Side-chain changes in a minibinder against a carrier domain-containing protein

The starting design was a 93-residue minibinder, modelled with its first and third helices lying against the target, a carrier domain-containing protein. All the structures and binding outcomes described here came from computation, and none was measured.

Target sequence: MSTLSNAANDPIRDYIVQEFLAGEDAEDLTDDFDLIESTVVNSLGLVRLISWISDTYGIPVDDIPLEPAAYRTLADIRDFVGRAAPAVA

Starting design: PSRPERRMRRRRIRYRKKLLGATKKALGAAERLYAEAGDAEVERIIASFRRLIVRIEATPDPNQQELLDLLALYFLYYMGLGAAAKRIAAARQ

Predicted complex (target, then binder):
């Protein structure tokens, strides 16, 4: 049985689905979907997301952007994590 | 303390200063919006930013949890201001 490649290796998307979409995977949750304007992630949700990212990827607090726009889409979040995650945990 | 621990402490202190500056800038934006619109929610946000500034100033050497707590309040008030600005702009057509 062949595997479907995209969903199994996307921990950020999985977290968003679980914590903000009640576990319901949605086709329209694309990498460019606006999490802020849609209110999927509100201000309290942003704090939870940031805490989870910091813990999961070992990102120091001083690398956390102060602009909510840095967390607007899945693509933005992955880009930030890729830039900020330490080379050695 | 180890050299990495001292570096991380210095980085947190630097970030606290950045957060203080960003909070003061957001307060200024809120004050300008209030002067323009007189909105009661914006007035409450101004009071919240002022209290946050006092709390940041009272935390000169924060640990990581203290920084996250301060950041949480900053985002709450910053996004609240953004929402109020959008509501005010929409009401003006």
């Amino acid at each position: 049985m062949s595997t479907l490649s995209n969903a199994a290796n996307d921990p950020i998307r999985d977290y968003i689905v679980q914590e903000f979409l009640a576990g319901e995977d949605a086709e329209d949750l694309t990498d460019d979907f606006d999490l802020i304007e849609s209110t999927v992630v509100n201000s309290l949700g942003l704090v939870r997301l940031i805490s989870w990212i910091s813990d999961t990827y070992g990102i120091p607090v001083d690398d956390i952007p102060l602009e909510p726009a840095a967390y607007r889409t899945l693509a933005d979040i992955r880009d930030f994590v890729g830039r900020a995650a330490p080379a050695v945990a | 303390p180890s050299r990495p621990e001292r570096r991380m402490r210095r980085r947190r202190i630097r970030y606290r200063k950045k957060l203080l500056g960003a909070t003061k800038k957001a307060l200024g934006a809120a004050e300008r919006l209030y002067a323009e619109a007189g909105d009661a929610e914006v007035e409450r946000i101004i009071a919240s930013f002022r209290r946050l500034i006092v709390r940041i100033e009272a935390t000169p050497d924060p640990n990581q949890q203290e920084l996250l707590d301060l950041l949480a309040l900053y985002f709450l008030y910053y996004m609240g201001l953004g929402a109020a600005a959008k509501r005010i702009a929409a009401a003006r057509q």

Helix 3 supplied most of the hydrophobic contact. Its Phe75 rested among target Leu46, Ile50, Leu66 and Pro68, with binder Tyr74, Tyr78 and Met79 touching the target nearby, while binder Gln64, Leu67 and Leu68 gathered around target Val61. On helix 1, Arg11 paired with target Asp62 and Asp63, and Tyr15 hydrogen-bonded to the backbone of target Ile64. Each variant was made from the best design so far and compared with it, and only improvements were kept.

1. With alanine in place of Lys86 on helix 3, the modelled interface stayed about the same. The lysine's salt bridge to target Glu37 disappeared, as did the contact between binder Met79 and target Pro68. The charge pair apparently contributed little, as is common for salt bridges exposed to water.

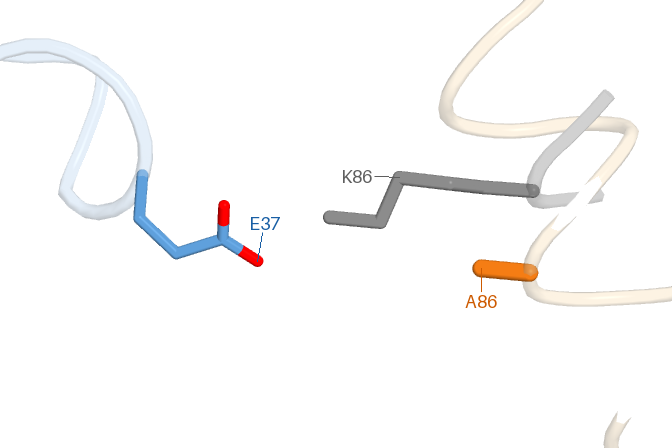
Alanine (orange) in place of Lys86 (gray), with target Glu37 in blue, the colours used in all close-ups. Dashes in these pictures mark polar contacts in a single prediction; the text goes by what most predictions agree on, which may be fewer bonds.

2. Valine in place of Leu71 on helix 3 made little difference to the modelled interface. Leucine had only grazed target Ile64 and Leu66, and valine similarly brushed Val61 and Leu66. Elsewhere some packing was gained, including binder Leu19 against target Leu66, while binder Met8 left target Pro60. A smaller aliphatic side chain seemed acceptable here.

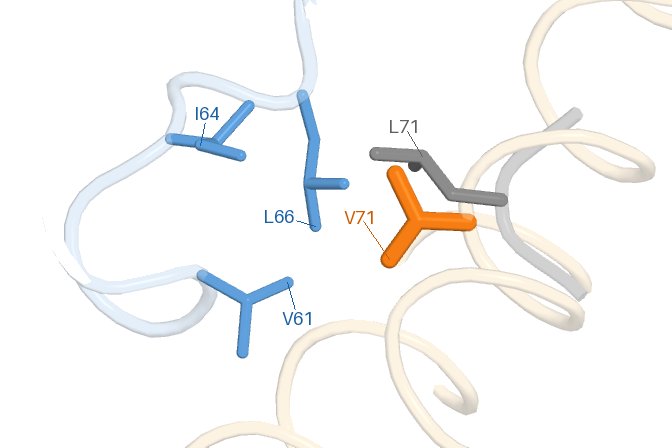
Valine in place of Leu71, with target Val61, Ile64 and Leu66.

3. The modelled interface deteriorated with serine in place of Met79 on helix 3. Methionine had lain against target Asn42, Ser43 and Pro68, whereas the variant could not be placed reliably. Serine was probably too short and polar to cover that surface.

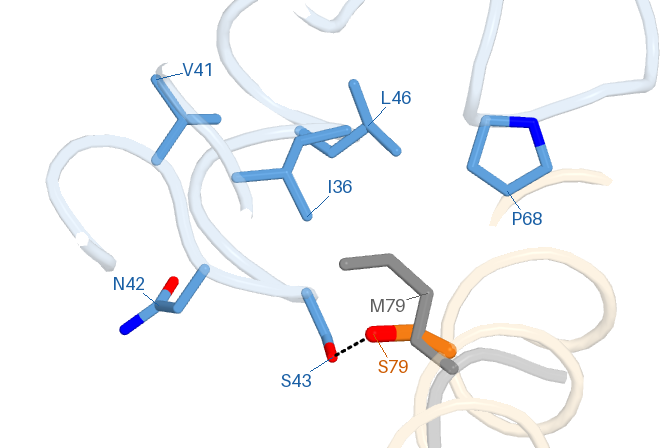
Serine in place of Met79, with target residues including Asn42, Ser43 and Pro68.

4. Tryptophan in place of Phe75 left the modelled interface about as good as before. The larger ring kept the contacts with target Leu46, Ile50, Leu66 and Pro68, reached target Tyr71 and hydrogen-bonded to the backbone of target Leu66. Binder Tyr74 lost its packing against that leucine, which may have offset the gains.

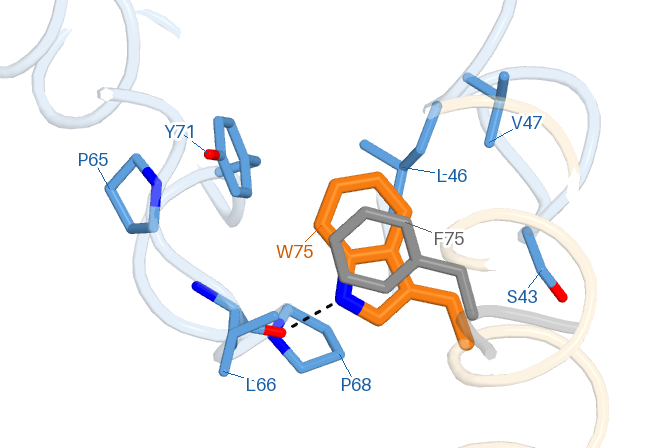
Tryptophan in place of Phe75, with target residues including Leu46, Leu66, Pro68 and Tyr71.

5. On helix 1, tryptophan in place of Arg12 brought no real change in the quality of the modelled interface. The arginine had no lasting contact, and the tryptophan reached target Val61. Binder Arg11 lost its salt bridges and Met8 its packing, while binder Arg14 paired with target Asp62, so the exchange seemed roughly even.

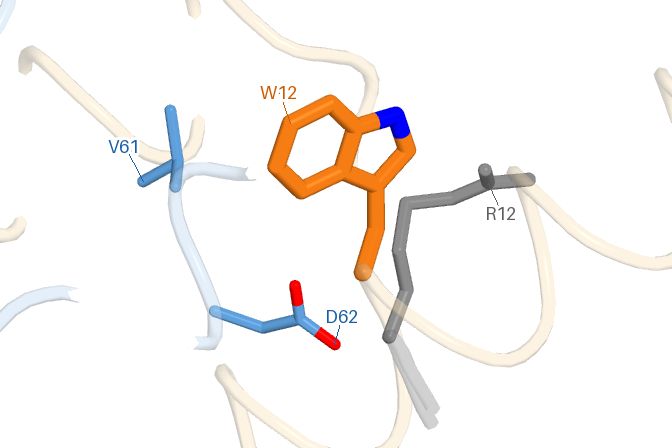
Tryptophan in place of Arg12, with target Val61 and Asp62.

6. Tyrosine in place of Leu71 caused the modelled interface to deteriorate. Leucine's light touch on target Ile64 and Leu66 gave way to a complex with no dependable arrangement. Since valine had been tolerated, the ring's bulk or its polar hydroxyl was a plausible cause.

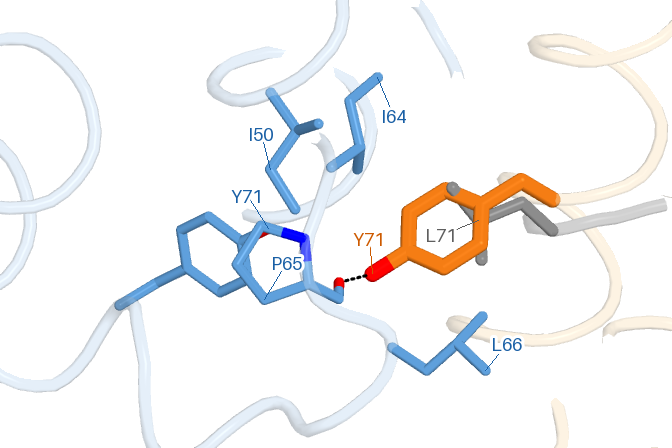
Tyrosine in place of binder Leu71, with target residues including Ile50, Ile64 and Leu66.

7. With glutamine in place of Leu71, the modelled interface also deteriorated, and the binder's position became uncertain. Glutamine is close to leucine in size, so its polar amide may have been a poor neighbour for target Ile64 and Leu66. Together, the variants here suggested a preference for a modest, nonpolar side chain.

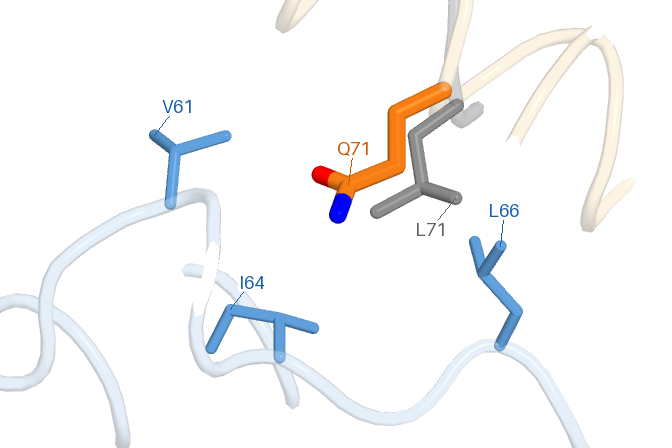
Glutamine in place of Leu71, with target Val61, Ile64 and Leu66.

8. The variant with tyrosine in place of Gln64 on helix 3 saw its modelled interface deteriorate. Glutamine had leaned on target Val61. A rigid ring may have been harder to accommodate there, but the predicted placement was too doubtful to confirm this.

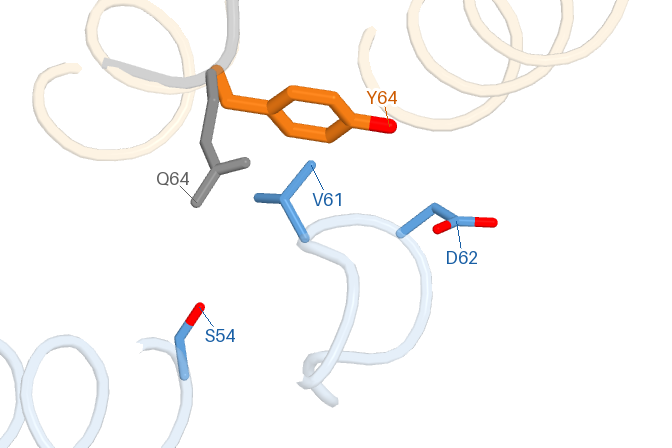
Tyrosine in place of Gln64, laid onto the earlier design's pose, with target Ser54, Val61 and Asp62.

9. Methionine in place of Pro1 left the modelled interface essentially unchanged. Neither residue made steady contact with the target from this loop at the start of the chain, which likely explained the indifference.

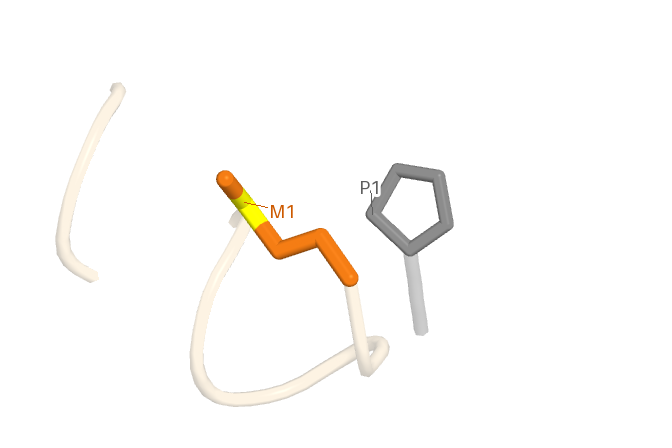
Methionine in place of Pro1, with no target residue close enough to draw.

10. When the binder carried histidine in place of Met79, the modelled interface deteriorated. No trustworthy pose emerged to show what became of the packing against target Asn42, Ser43 and Pro68. With both a small polar residue and a polar ring faring worse, the site appeared to favor methionine's flexible, hydrophobic chain.

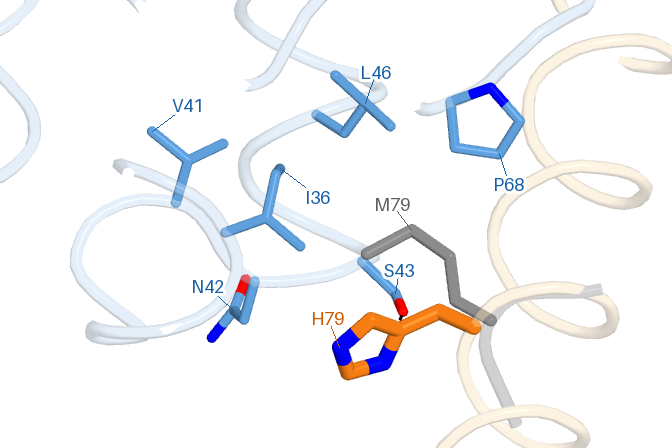
Histidine in place of Met79, with target residues including Asn42, Ser43 and Pro68.

11. The modelled interface held steady with aspartate in place of Gly28 on helix 1. Neither residue engaged the target. Binder Arg14 gained a salt bridge to target Asp62, while binder Arg11 and Met8 let go of target Asp63 and Pro60 respectively, with little net effect.

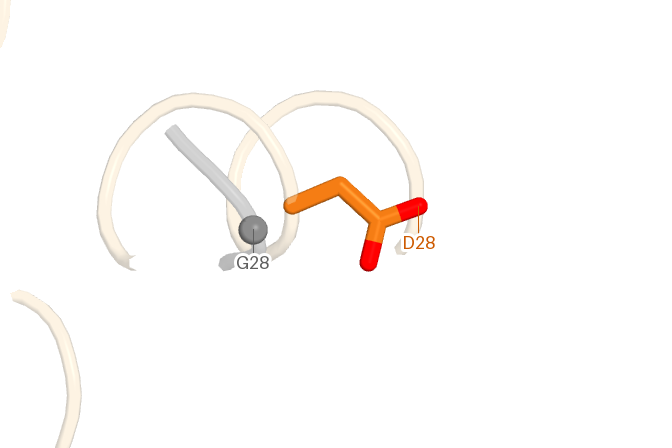
Aspartate in place of Gly28, with no target residue near enough to show.

12. Phenylalanine in place of Arg11 on helix 1 made the modelled interface deteriorate. Arginine had rested on target Asp62 and formed salt bridges with it and Asp63, and the variant had no clearly defined pose. An uncharged aromatic ring was presumably a poor partner for this acidic patch.

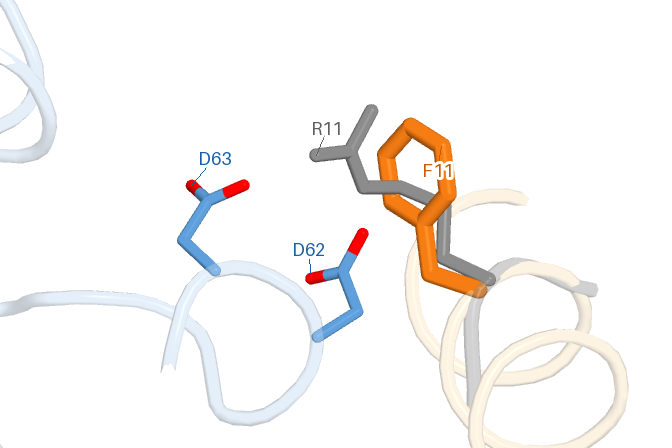
Phenylalanine in place of Arg11, laid onto the earlier design's pose, with target Asp62 and Asp63.

13. With tryptophan in place of Leu67 on helix 3, the modelled interface was about level, and the starting design remained the best design so far. Leucine had touched target Val61, but tryptophan found no steady partner. Binder Met8 and Arg11 also lost contacts. Perhaps in compensation, binder Arg14 paired with target Asp62, and binder Lys18 hydrogen-bonded to the backbone of target Asp62 and Ile64.

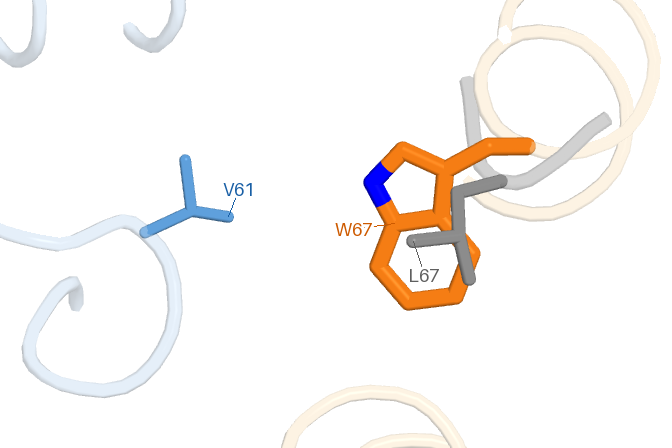
Tryptophan in place of Leu67, with the old binder laid onto the new pose and target Val61 drawn.

14. Alanine in place of Tyr78 on helix 3 improved the modelled interface greatly. Alanine still touched target Pro68, as tyrosine had, but the binder shifted. Its Arg11 and Lys18 now lay against target Val61, and Lys18 hydrogen-bonded to the backbone of target Asp62. Binder Arg11 gave up Asp62, and binder Met8 left target Pro60. The bulky ring may have been keeping the binder from a better fit. This variant became the best design so far.

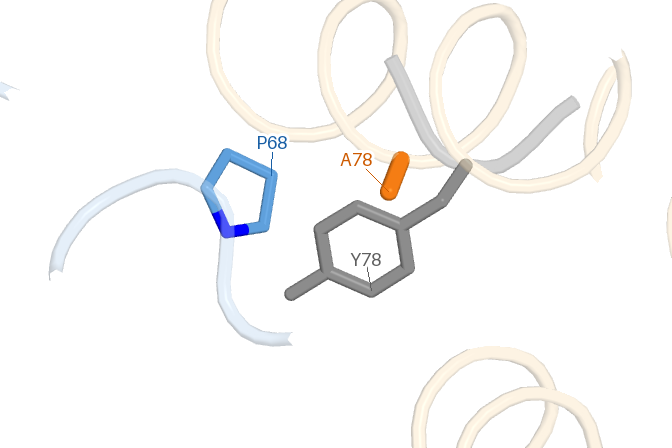
Alanine in place of Tyr78, with target Pro68.

15. Added to that design, aspartate in place of Leu68 on helix 3 improved the modelled interface by a wide margin. In the shifted pose leucine lay against target Val47, and aspartate did the same, while binder Met79 lost a contact with target Leu46. These contacts did not explain the gain. The variant, carrying both Ala78 and Asp68, became the best design so far.

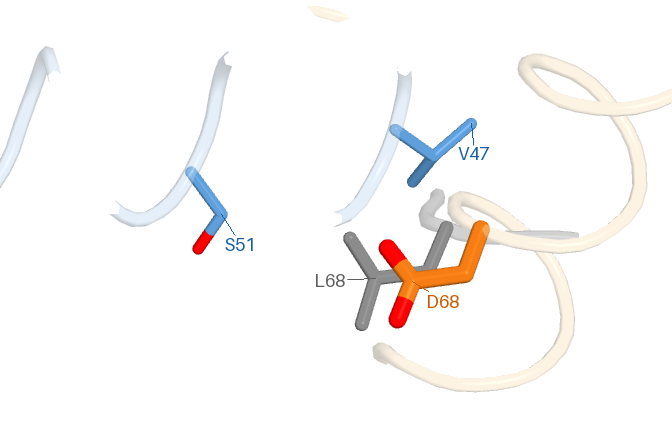
Aspartate in place of Leu68, with target Val47 and Ser51.

16. The modelled interface deteriorated sharply with tryptophan in place of Leu19 on helix 1. Both side chains met target Leu66, but the surrounding contacts changed. Binder Tyr15 came off target Ile64, and binder Lys25 lost its salt bridge to target Glu67. Binder Arg11 traded target Val61 for polar contacts with Ser54 and Asp55, and binder Lys18 gained a hydrogen bond to the Val61 backbone. The large ring probably disturbed the seating of helix 1 more than the new bonds could repay.

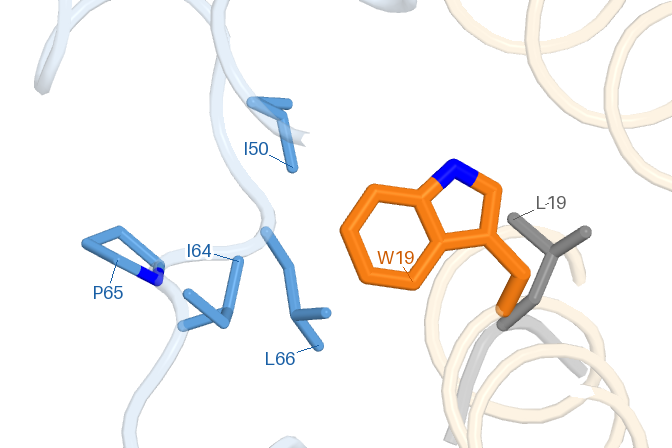
Tryptophan in place of Leu19, with target Ile50, Ile64, Pro65 and Leu66.

17. With leucine in place of Tyr74 on helix 3, the modelled interface deteriorated. Tyrosine had both pressed against target Leu66 and hydrogen-bonded to its backbone. Leucine, shorter and without a hydroxyl, only skimmed it. New packing between binder Leu71 and target Leu66 apparently fell short of replacing that double role.

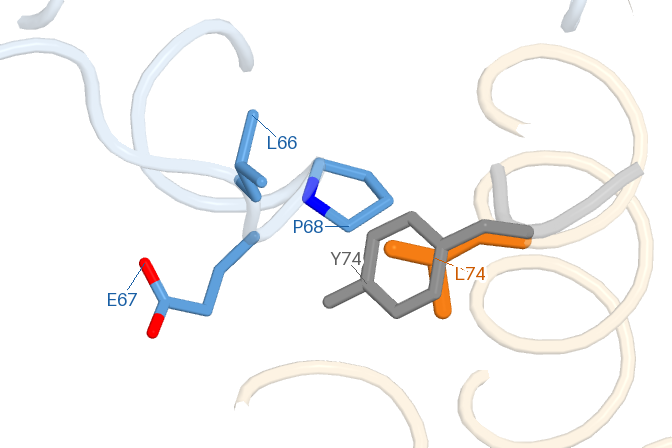
Leucine in place of Tyr74, with target Leu66, Glu67 and Pro68.

18. Histidine in place of Arg14 on helix 1 left the modelled interface much as it was. It kept arginine's contact with target Val61 and added a hydrogen bond to target Asp62. The extra bond brought no clear benefit, and the mutation was not carried forward.

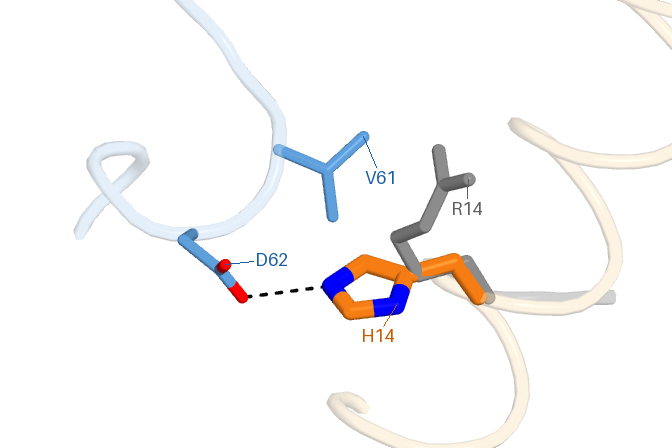
Histidine in place of Arg14, with target Val61 and Asp62.

The best design overall was variant 15, with alanine in place of Tyr78 and aspartate in place of Leu68. Its interface was confidently predicted and greatly improved over the start.

Final design: PSRPERRMRRRRIRYRKKLLGATKKALGAAERLYAEAGDAEVERIIASFRRLIVRIEATPDPNQQELDDLLALYFLYAMGLGAAAKRIAAARQ

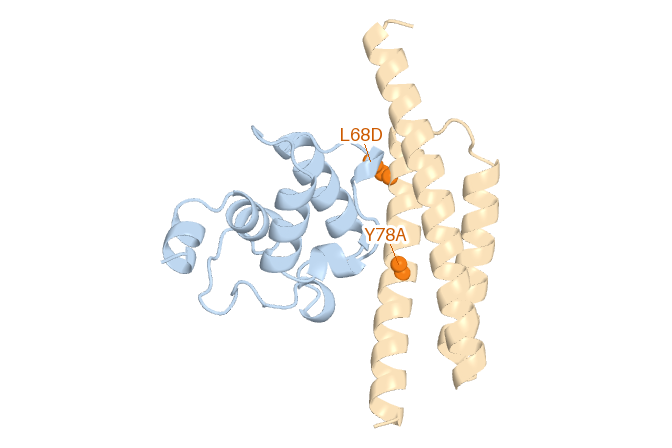
The whole final complex, with the target in pale blue, the binder in pale orange and the side chains that differ from the start, Asp68 and Ala78, as orange spheres.

For this target, the predictions favored a binder that covered the hydrophobic surface around target Val47, Ile50, Leu66 and Pro68. On binder helix 3, that meant an aromatic ring at 75, methionine over serine or histidine at 79, and tyrosine at 74 to reach the backbone of target Leu66. The large gains came from a small side chain at binder position 78 and, for unclear reasons, aspartate at 68. On helix 1, binder Arg11, Arg14, Tyr15 and Lys18 surrounded target Val61, Lys18 bonded to the target backbone, and Leu19 fitted against target Leu66.

The predictions argued against bulky rings at binder positions 19 and 78. In the starting pose they also disfavored tyrosine at 64, tyrosine or glutamine at 71, and phenylalanine at 11 beside the target's aspartates. Extra contacts alone were a poor guide, and the favored design combined a hydrophobic centre and hydrogen bonds to the target backbone with side chains that seemed small enough to let both helices settle.